The target is a DUF600 domain-containing protein: MTYEDLYRRIAQIVFSCGPKGARELIVKAELFADDEGGEYQFDYLDENGEPDWFEPDAQAIGDLTEALKDFQQYFVDNEMTEGKPVWNKCIVVINVPEESISIDVQYE

The starting nanobody, numbered sequentially along its chain, is: QLQLVESGGGLVQAGGSLRLSCTASGSTYDMGWFRQGPGKEREFVAYINGSNGRTYYADSVKGRFTISRDNAKNTLYLQMNSLKSEDTAVYYCAAVGVFKLFEFVWGKGTRVTVSS

Structure prediction before any mutation:
Amino acid sequence: MTYEDLYRRIAQIVFSCGPKGARELIVKAELFADDEGGEYQFDYLDENGEPDWFEPDAQAIGDLTEALKDFQQYFVDNEMTEGKPVWNKCIVVINVPEESISIDVQYE
Amino acid sequence: QLQLVESGGGLVQAGGSLRLSCTASGSTYDMGWFRQGPGKEREFVAYINGSNGRTYYADSVKGRFTISRDNAKNTLYLQMNSLKSEDTAVYYCAAVGVFKLFEFVWGKGTRVTVSS
């Protein structure tokens, strides 16, 4: 899987589960070891730019966890970890009208 | 339609420096540099997050290369210092485009040759 393919896969999952009328979707993720899933916070900006939160269904959360784990593995496989353990926290931001994504991976 | 145009490639001696530029014709979000060496697959070099400007590097270039972005000029830069023969490649600019269904847009590439 290419770097672009992983971005698109993550984006499509988050985009599909966002609230109707959302302008921006924000996902804060912490992934657990041993394929145990993760801890998530899902926020959005509504049509008026006001912040709120949402909760995707269990299928969407599972799909997102799998996609993010594959993204972690990409960093390991492509030697992008700077000699450190791979990141386990990230922030995904989607601009809904523009259909664009940003992913910020966070090293501790 | 978004277009990316790279420039700044050339021939340089090992230990030298080059600065690559990539000018975008429109709005971009995340951007990065990739490269393809002779007989190799295209590989990640460096990346800059469109939201907060955080940067990431392949281990092989960390400490030698610096990615930066001038949002006012819609231009991405790659400063390459302490160049090695292993850095010889075609360097490609990539961006997450606006209205592209989360797909990347790629430049045509600029060639860098590092002679020993």
């Amino acid at each position: 899987m290419t770097y672009e393919d992983l971005y698109r896969r993550i984006a499509q999952i988050v985009f599909s589960c966002g609230p109707k009328g959302a302008r921006e979707l924000i996902v804060k993720a912490e992934l657990f070891a041993d394929d145990e899933g993760g801890e998530y916070q899902f926020d959005y900006l509504d049509e008026n730019g006001e912040p709120d939160w949402f909760e995707p269904d269990a299928q969407a959360i599972g799909d997102l966890t799998e996609a993010l784990k594959d993204f972690q593995q990409y960093f390991v496989d492509n030697e992008m970890t700077e000699g450190k353990p791979v990141w386990n926290k990230c922030i995904v931001v989607i601009n809904v009208p523009e259909e664009s994504i940003s992913i910020d991976v966070q090293y501790e | 339609q978004l277009q990316l145009v790279e420039s700044g490639g050339g021939l340089v001696q090992a230990g030298g420096s080059l600065r690559l530029s990539c000018t975008a014709s429109g709005s971009t979000y995340d951007m990065g540099w990739f490269r393809q060496g002779p007989g190799k697959e295209r590989e990640f070099v460096a990346y800059i997050n469109g939201s907060n400007g955080r940067t990431y590097y392949a281990d092989s270039v960390k400490g030698r290369f610096t990615i930066s972005r001038d949002n006012a000029k819609n231009t991405l830069y790659l400063q390459m210092n302490s160049l090695k023969s292993e850095d010889t490649a075609v360097y490609y600019c990539a961006a997450v485009g606006v209205f592209k269904l989360f797909e990347f847009v790629w430049g045509k590439g600029t060639r860098v040759t590092v002679s020993s």

All structures and binding outcomes here are computed predictions, not measurements.

The first mutant, with lysine in place of Gly50 and isoleucine in place of Phe104, is predicted to have far lower affinity than the starting nanobody, which remains the template. Binder Phe104 rests against target Tyr3, Glu4 and Tyr7, while binder Gly50 has no steady contact. The mutant cannot be placed reliably on the target. Losing the ring from this helical surface is a plausible cause, though neither mutation is tested alone.

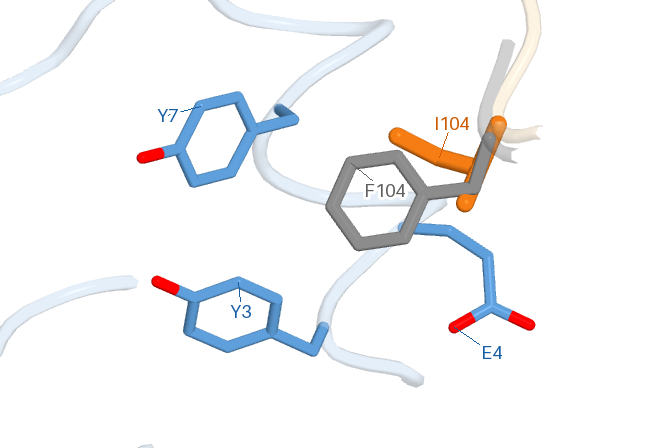
Isoleucine in place of Phe104 beside target Tyr3, Glu4 and Tyr7, with the old side chain gray, the new one orange and the target blue. Here and below, any dashes link polar atoms that lie close in one sampled model; some don't hold up in repeat predictions, and the text doesn't count them.

Carrying tyrosine in place of Val96 and valine in place of Phe99, the nanobody is expected to bind far more weakly than the template. Binder Val96 lies against target Tyr7, and binder Phe99 against target Glu98. No dependable complex emerges, so crowding by the larger tyrosine is only a conjecture.

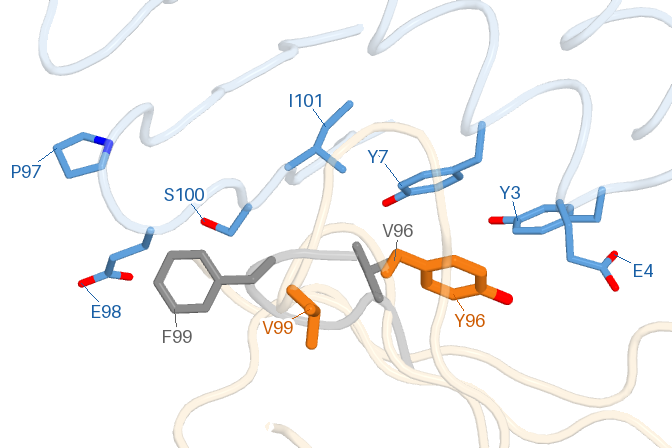
Tyrosine in place of Val96 and valine in place of Phe99, near target Tyr7 and Glu98.

With glycine in place of both Val96 and Phe99, and alanine in place of Glu103, predicted binding rises sharply. Binder Glu103 sits near the like-charged target Glu4, whereas alanine leans on target Arg8. Binder Gly96 only grazes target Tyr7, which binder Asp30 now packs against. Binder Gly99 trades packing on target Glu98 for a backbone hydrogen bond to target Glu99, which also bonds to the backbone of binder Lys100. Less repulsion and a closer backbone fit may both contribute. This mutant becomes the template.

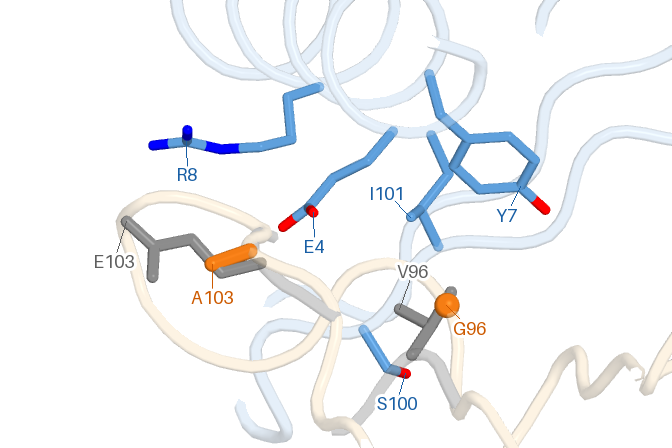
Alanine in place of Glu103 and glycine in place of Val96, near target Glu4, Tyr7 and Arg8.

Binding is next modelled for phenylalanine in place of Ser51 and asparagine in place of Lys100, which together help. The serine only brushes target Ser102, while the ring covers both it and target Val93, plausibly burying more of the strand surface. The asparagine loses the lysine's grip on target Glu99, but binder Tyr29 gains a hydrogen bond to target Asn95, and binder Gly99 a backbone bond to target Glu98. Both mutations join the template.

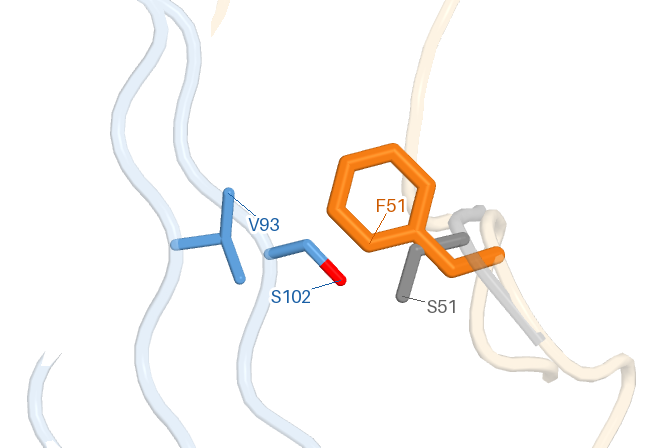
Phenylalanine in place of Ser51, beside target Val93 and Ser102.

Against this template, isoleucine in place of Phe102 with arginine in place of Phe104 is predicted to be far worse. Binder Phe102 nestles among target Ala11, Phe15, Ile94 and Ile101, and binder Phe104 covers target Tyr3 and Tyr7. The mutant finds no convincing pose, perhaps because these largely nonpolar surfaces suit flat rings better than branched or charged side chains.

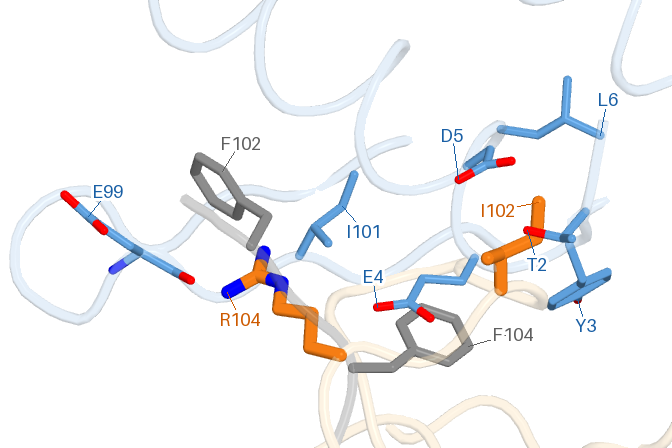
Isoleucine in place of Phe102 and arginine in place of Phe104, overlaid on the template pose with target Tyr3, Glu4 and Ile101.

Tyrosine in place of both Asp30 and Phe102, with asparagine in place of Gly97, is a large predicted regression. Binder Asp30 hydrogen-bonds to target Tyr7, Ser102 and the Ile103 backbone, and binder Gly97 pairs with the backbone of target Ile101. Each replacement adds bulk, and the one at 102 brings a hydroxyl to a nonpolar patch, but the pose is too uncertain to assign blame.

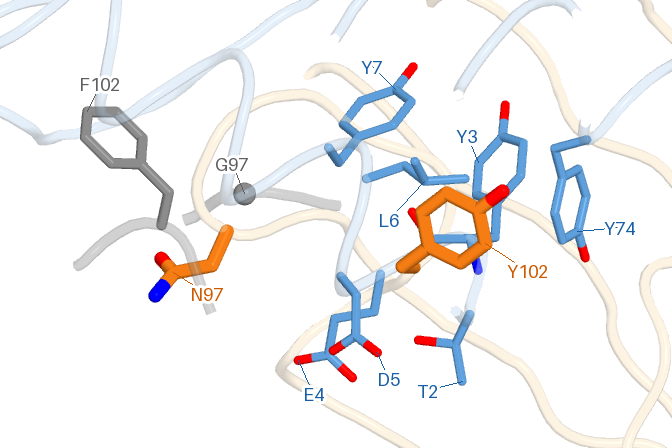
Tyrosine in place of Phe102 and asparagine in place of Gly97, overlaid on the template pose with target Tyr3 and Tyr7.

Tyrosine in place of Asp30, methionine in place of Asn49 and glutamate in place of Ala103 are predicted to reduce affinity greatly. Binder Asn49, like Asp30, hydrogen-bonds to target Ser102 and the Ile103 backbone. No reliable pose results. The mutations probably disrupt this polar network while returning negative charge to the vicinity of target Glu4.

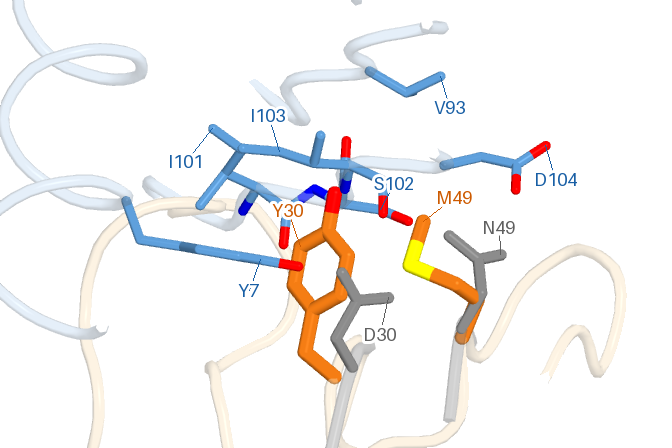
Tyrosine in place of Asp30 and methionine in place of Asn49, overlaid on the template pose with target Ser102 and Ile103.

Carrying aspartate in place of Asn49, proline in place of Gly99 and methionine in place of Phe104, the nanobody is expected to bind far more weakly. Its placement is unresolved, but chemistry suggests several liabilities. Aspartate lacks the amide that can donate a hydrogen bond to target Ile103, proline constrains a backbone paired with target Glu98 and Glu99, and methionine offers target Tyr3 and Tyr7 no ring.

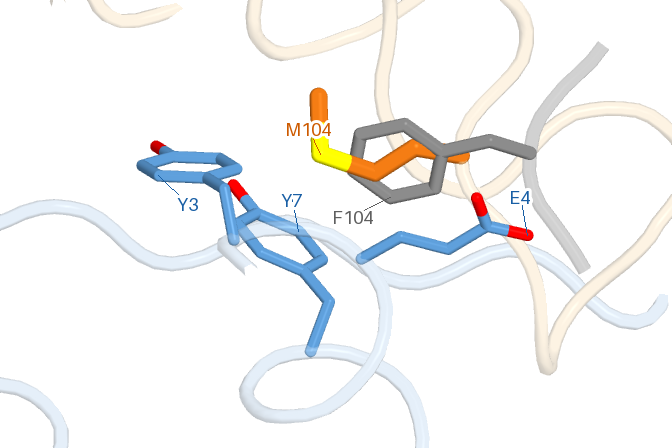
Methionine in place of Phe104, beside target Tyr3, Glu4 and Tyr7.

With serine in place of Arg54 and isoleucine in place of Phe102, predicted binding falls steeply. The arginine forms a salt bridge with target Asp104, which the short, neutral serine scarcely reaches. The isoleucine keeps no steady contact with the patch around target Phe15, suggesting that hydrophobicity without the ring's reach is insufficient. Either loss could dominate.

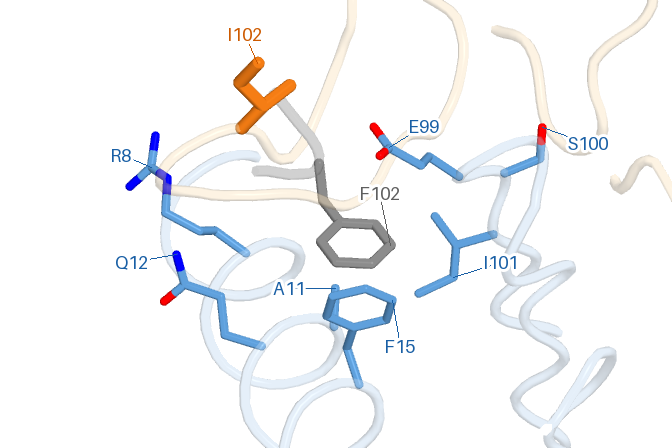
Isoleucine in place of Phe102, near target Ala11, Phe15 and Ile101.

Binding is modelled for phenylalanine in place of Asp30 and isoleucine in place of Tyr56, which together hurt badly. Binder Tyr56 packs against target Val105 and hydrogen-bonds to its backbone and to target Asp104. Neither new side chain can supply its predecessor's hydrogen bonds, which may explain why no clear pose emerges.

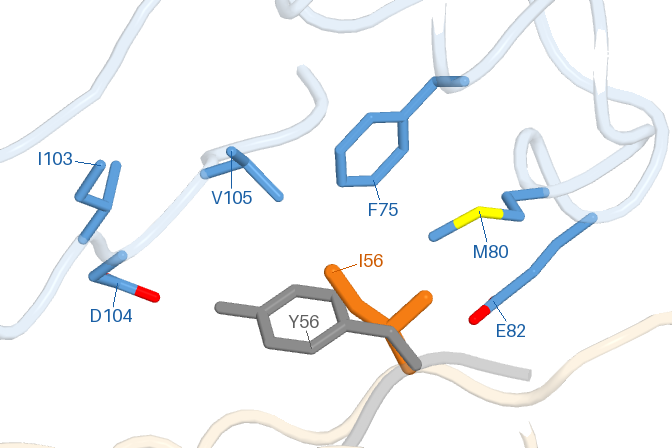
Isoleucine in place of Tyr56, near target Asp104 and Val105.

Against the template, valine in place of Gly96 with arginine in place of Phe102 is computed to be far worse. The glycine only skims target Ile101, and valine is accommodated there in the starting complex. Although the mutant has no trustworthy pose, suspicion therefore falls on bringing a charge to the nonpolar site of binder Phe102.

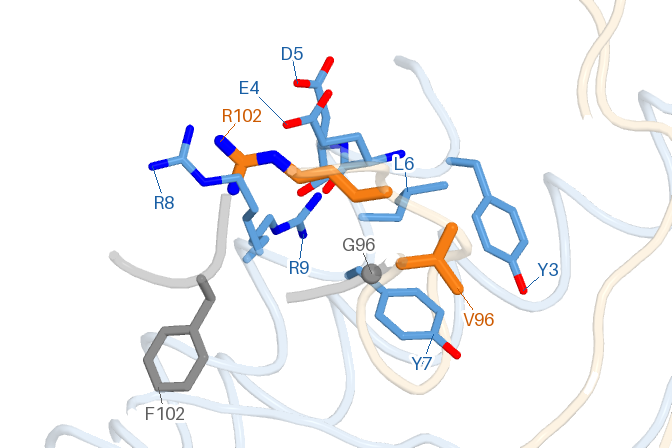
Arginine in place of Phe102 and valine in place of Gly96, overlaid on the template pose with target Glu4, Tyr7 and Arg8.

Lysine in place of Asp30, tryptophan in place of Gly97 and histidine in place of Leu101 make a large predicted step backward. The backbone of binder Leu101 bonds to target Arg8, Gln12 and Glu99, but the mutant's contacts cannot be resolved. Reversed charge near target Ser102, or a bulky ring where the loop meets target Ile101, could each be disruptive.

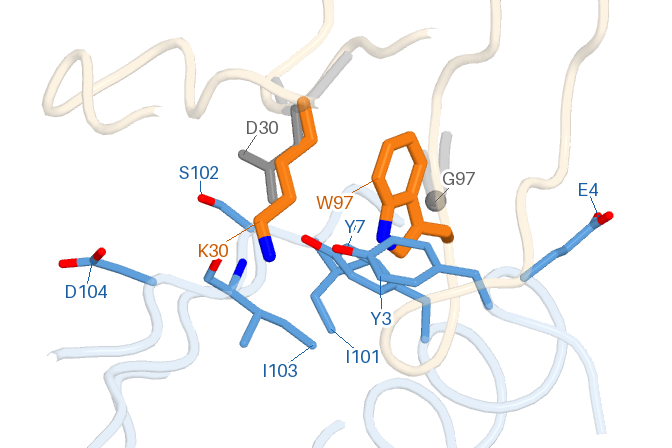
Lysine in place of Asp30 and tryptophan in place of Gly97, overlaid on the template pose with target Tyr7, Ile101 and Ser102.

Histidine in place of Phe51, leucine in place of Val98 and methionine in place of Ala103 are predicted to reduce affinity greatly. Histidine keeps contact with target Val93 but not Ser102, and binder Gly99 loses its backbone bond to target Glu98. Leucine and methionine pack more fully against target Ser100 and Arg8, respectively, so the contacts do not readily explain so large a drop.

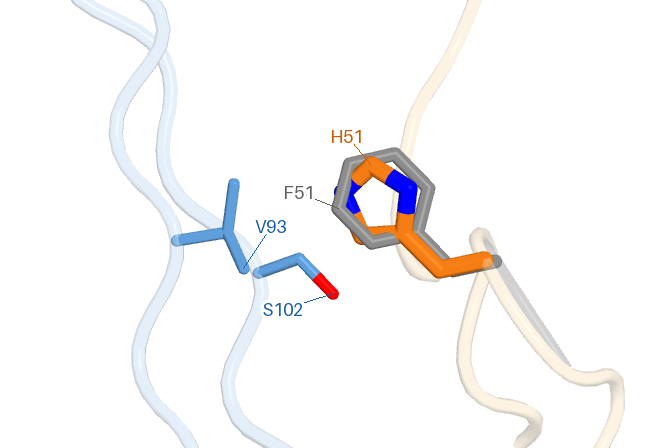
Histidine in place of Phe51, beside target Val93 and Ser102.

Carrying phenylalanine in place of Gly99 and serine in place of Ala103, the nanobody is expected to be a weaker binder. The phenylalanine retains the backbone bond to target Glu99 but not that to Glu98. Serine, like alanine, hardly meets target Glu4 and Arg8. The loop may benefit from glycine's flexibility, though serine could share the cost.

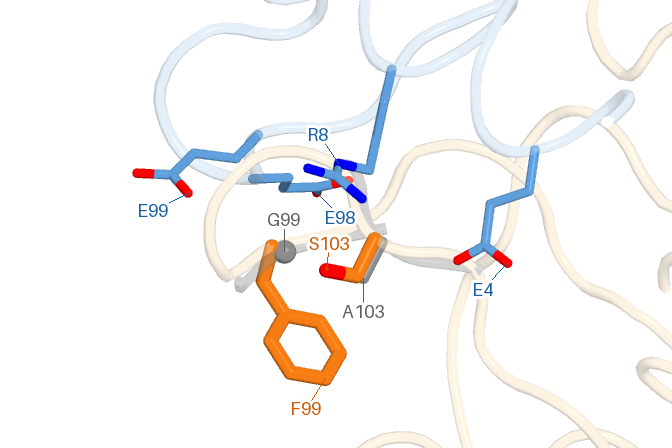
Phenylalanine in place of Gly99 and serine in place of Ala103, near target Glu4, Arg8, Glu98 and Glu99.

With glutamine in place of Asp30 and glutamate in place of Ala103, predicted binding falls sharply. No credible pose is found. Glutamine is polar but may be too long to reproduce the bonds to target Tyr7, Ser102 and Ile103, while glutamate may again repel target Glu4.

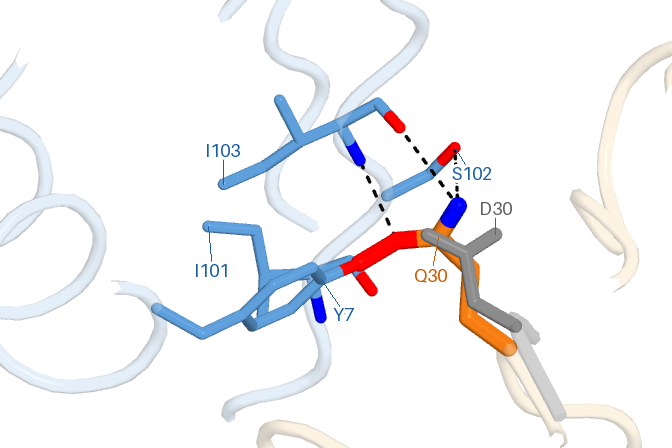
Glutamine in place of Asp30, near target Tyr7, Ser102 and Ile103.

Binding is modelled for glutamine in place of Asp30, valine in place of Asn49 and arginine in place of Gly97, which hurt severely. The original residues all hydrogen-bond to the target strand between Ile101 and Ile103. The mutant has no settled pose, consistent with losing its hold on that strand.

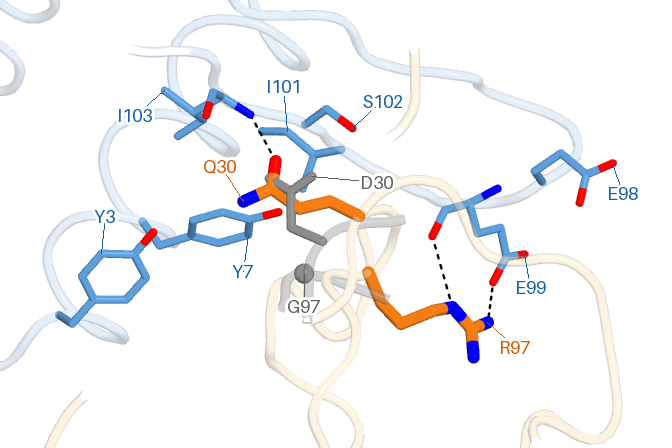
Glutamine in place of Asp30 and arginine in place of Gly97, near target Tyr7, Ile101 and Ser102.

Against the template, serine in place of Asn52 with lysine in place of Leu101 is predicted to be better. Serine preserves the hydrogen bond to target Asp104, while binder Arg54 exchanges packing there for a bond to the backbone of target Val105. Lysine keeps the backbone bonds to target Arg8 and Glu99, though not Gln12. Its charge may suit the acidic target, but no new salt bridge appears. Both mutations enter the template.

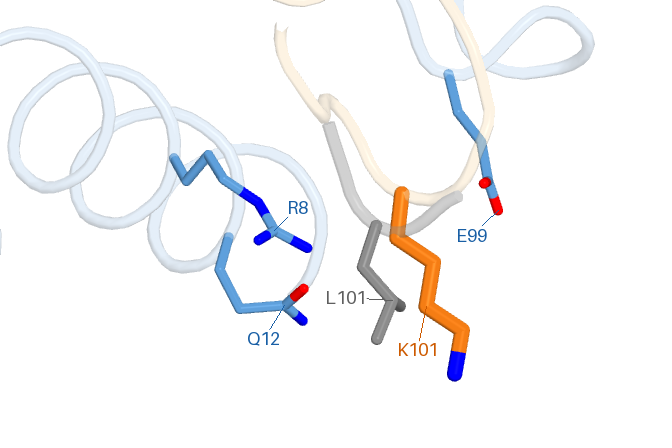
Lysine in place of Leu101, near target Arg8, Gln12 and Glu99.

Leucine in place of Asn49 with glycine in place of Phe51 is a large predicted regression. Leucine still touches target Asp104 but cannot form the hydrogen bonds to target Ser102 and Ile103. Glycine gives up the packing against target Val93 and Ser102, and binder Tyr29 loses target Asn95 and Ser100. Polar and nonpolar losses probably combine.

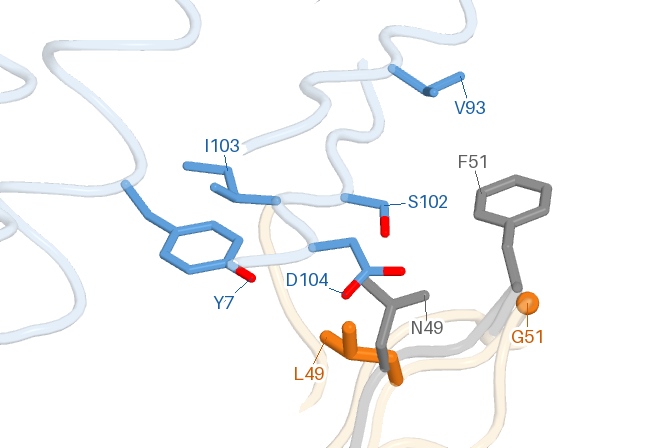
Leucine in place of Asn49 and glycine in place of Phe51, near target Val93, Ser102 and Asp104.

Leucine in place of Asn49 with phenylalanine in place of Gly99 is predicted to reduce affinity greatly. Leucine again forfeits the hydrogen bonds, binder Arg54 loses its salt bridge to target Asp104, and binder Asp59 loses target Met80 and Thr81. The phenylalanine gains packing and a backbone bond with target Glu98, making leucine the likelier source of the damage.

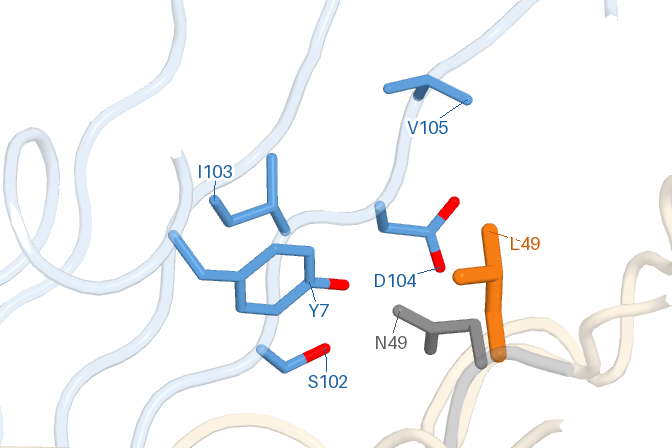
Leucine in place of Asn49, near target Ser102, Ile103 and Asp104.

The best design, predicted to bind far better than the start, is: QLQLVESGGGLVQAGGSLRLSCTASGSTYDMGWFRQGPGKEREFVAYINGFSGRTYYADSVKGRFTISRDNAKNTLYLQMNSLKSEDTAVYYCAAGGVGNKFAFVWGKGTRVTVSS

It carries the mutations to Phe51, Ser52, Gly96, Gly99, Asn100, Lys101 and Ala103, and its interface is modelled with confidence.

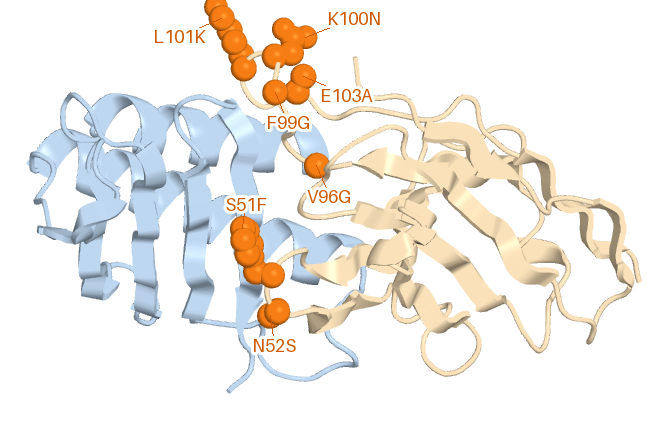
The final complex, with the target pale blue, the binder pale orange and side chains that differ from the start as orange spheres.

The predictions favor a binder that hydrogen-bonds along the target strand from Glu99 to Val105. On the binder, this calls for short polar side chains at Asp30, Asn49 and Ser52, a tyrosine at 56, and glycines at 97 and 99 for backbone pairing. Aromatic rings supply much of the packing: binder Phe102 in the patch around target Phe15, binder Phe104 on target Tyr3 and Tyr7, and binder Phe51 on target Val93. Salt bridges join binder Arg54 to target Asp104 and binder Lys62, which is never varied, to target Glu82.

The predictions also favor small residues at binder positions 96 and 103. They disfavor negative charge near target Glu4, bulk at binder position 97, and replacement of binder Asp30, Asn49, Phe102 or Phe104. Because every mutant combines mutations, each single-position preference remains an inference.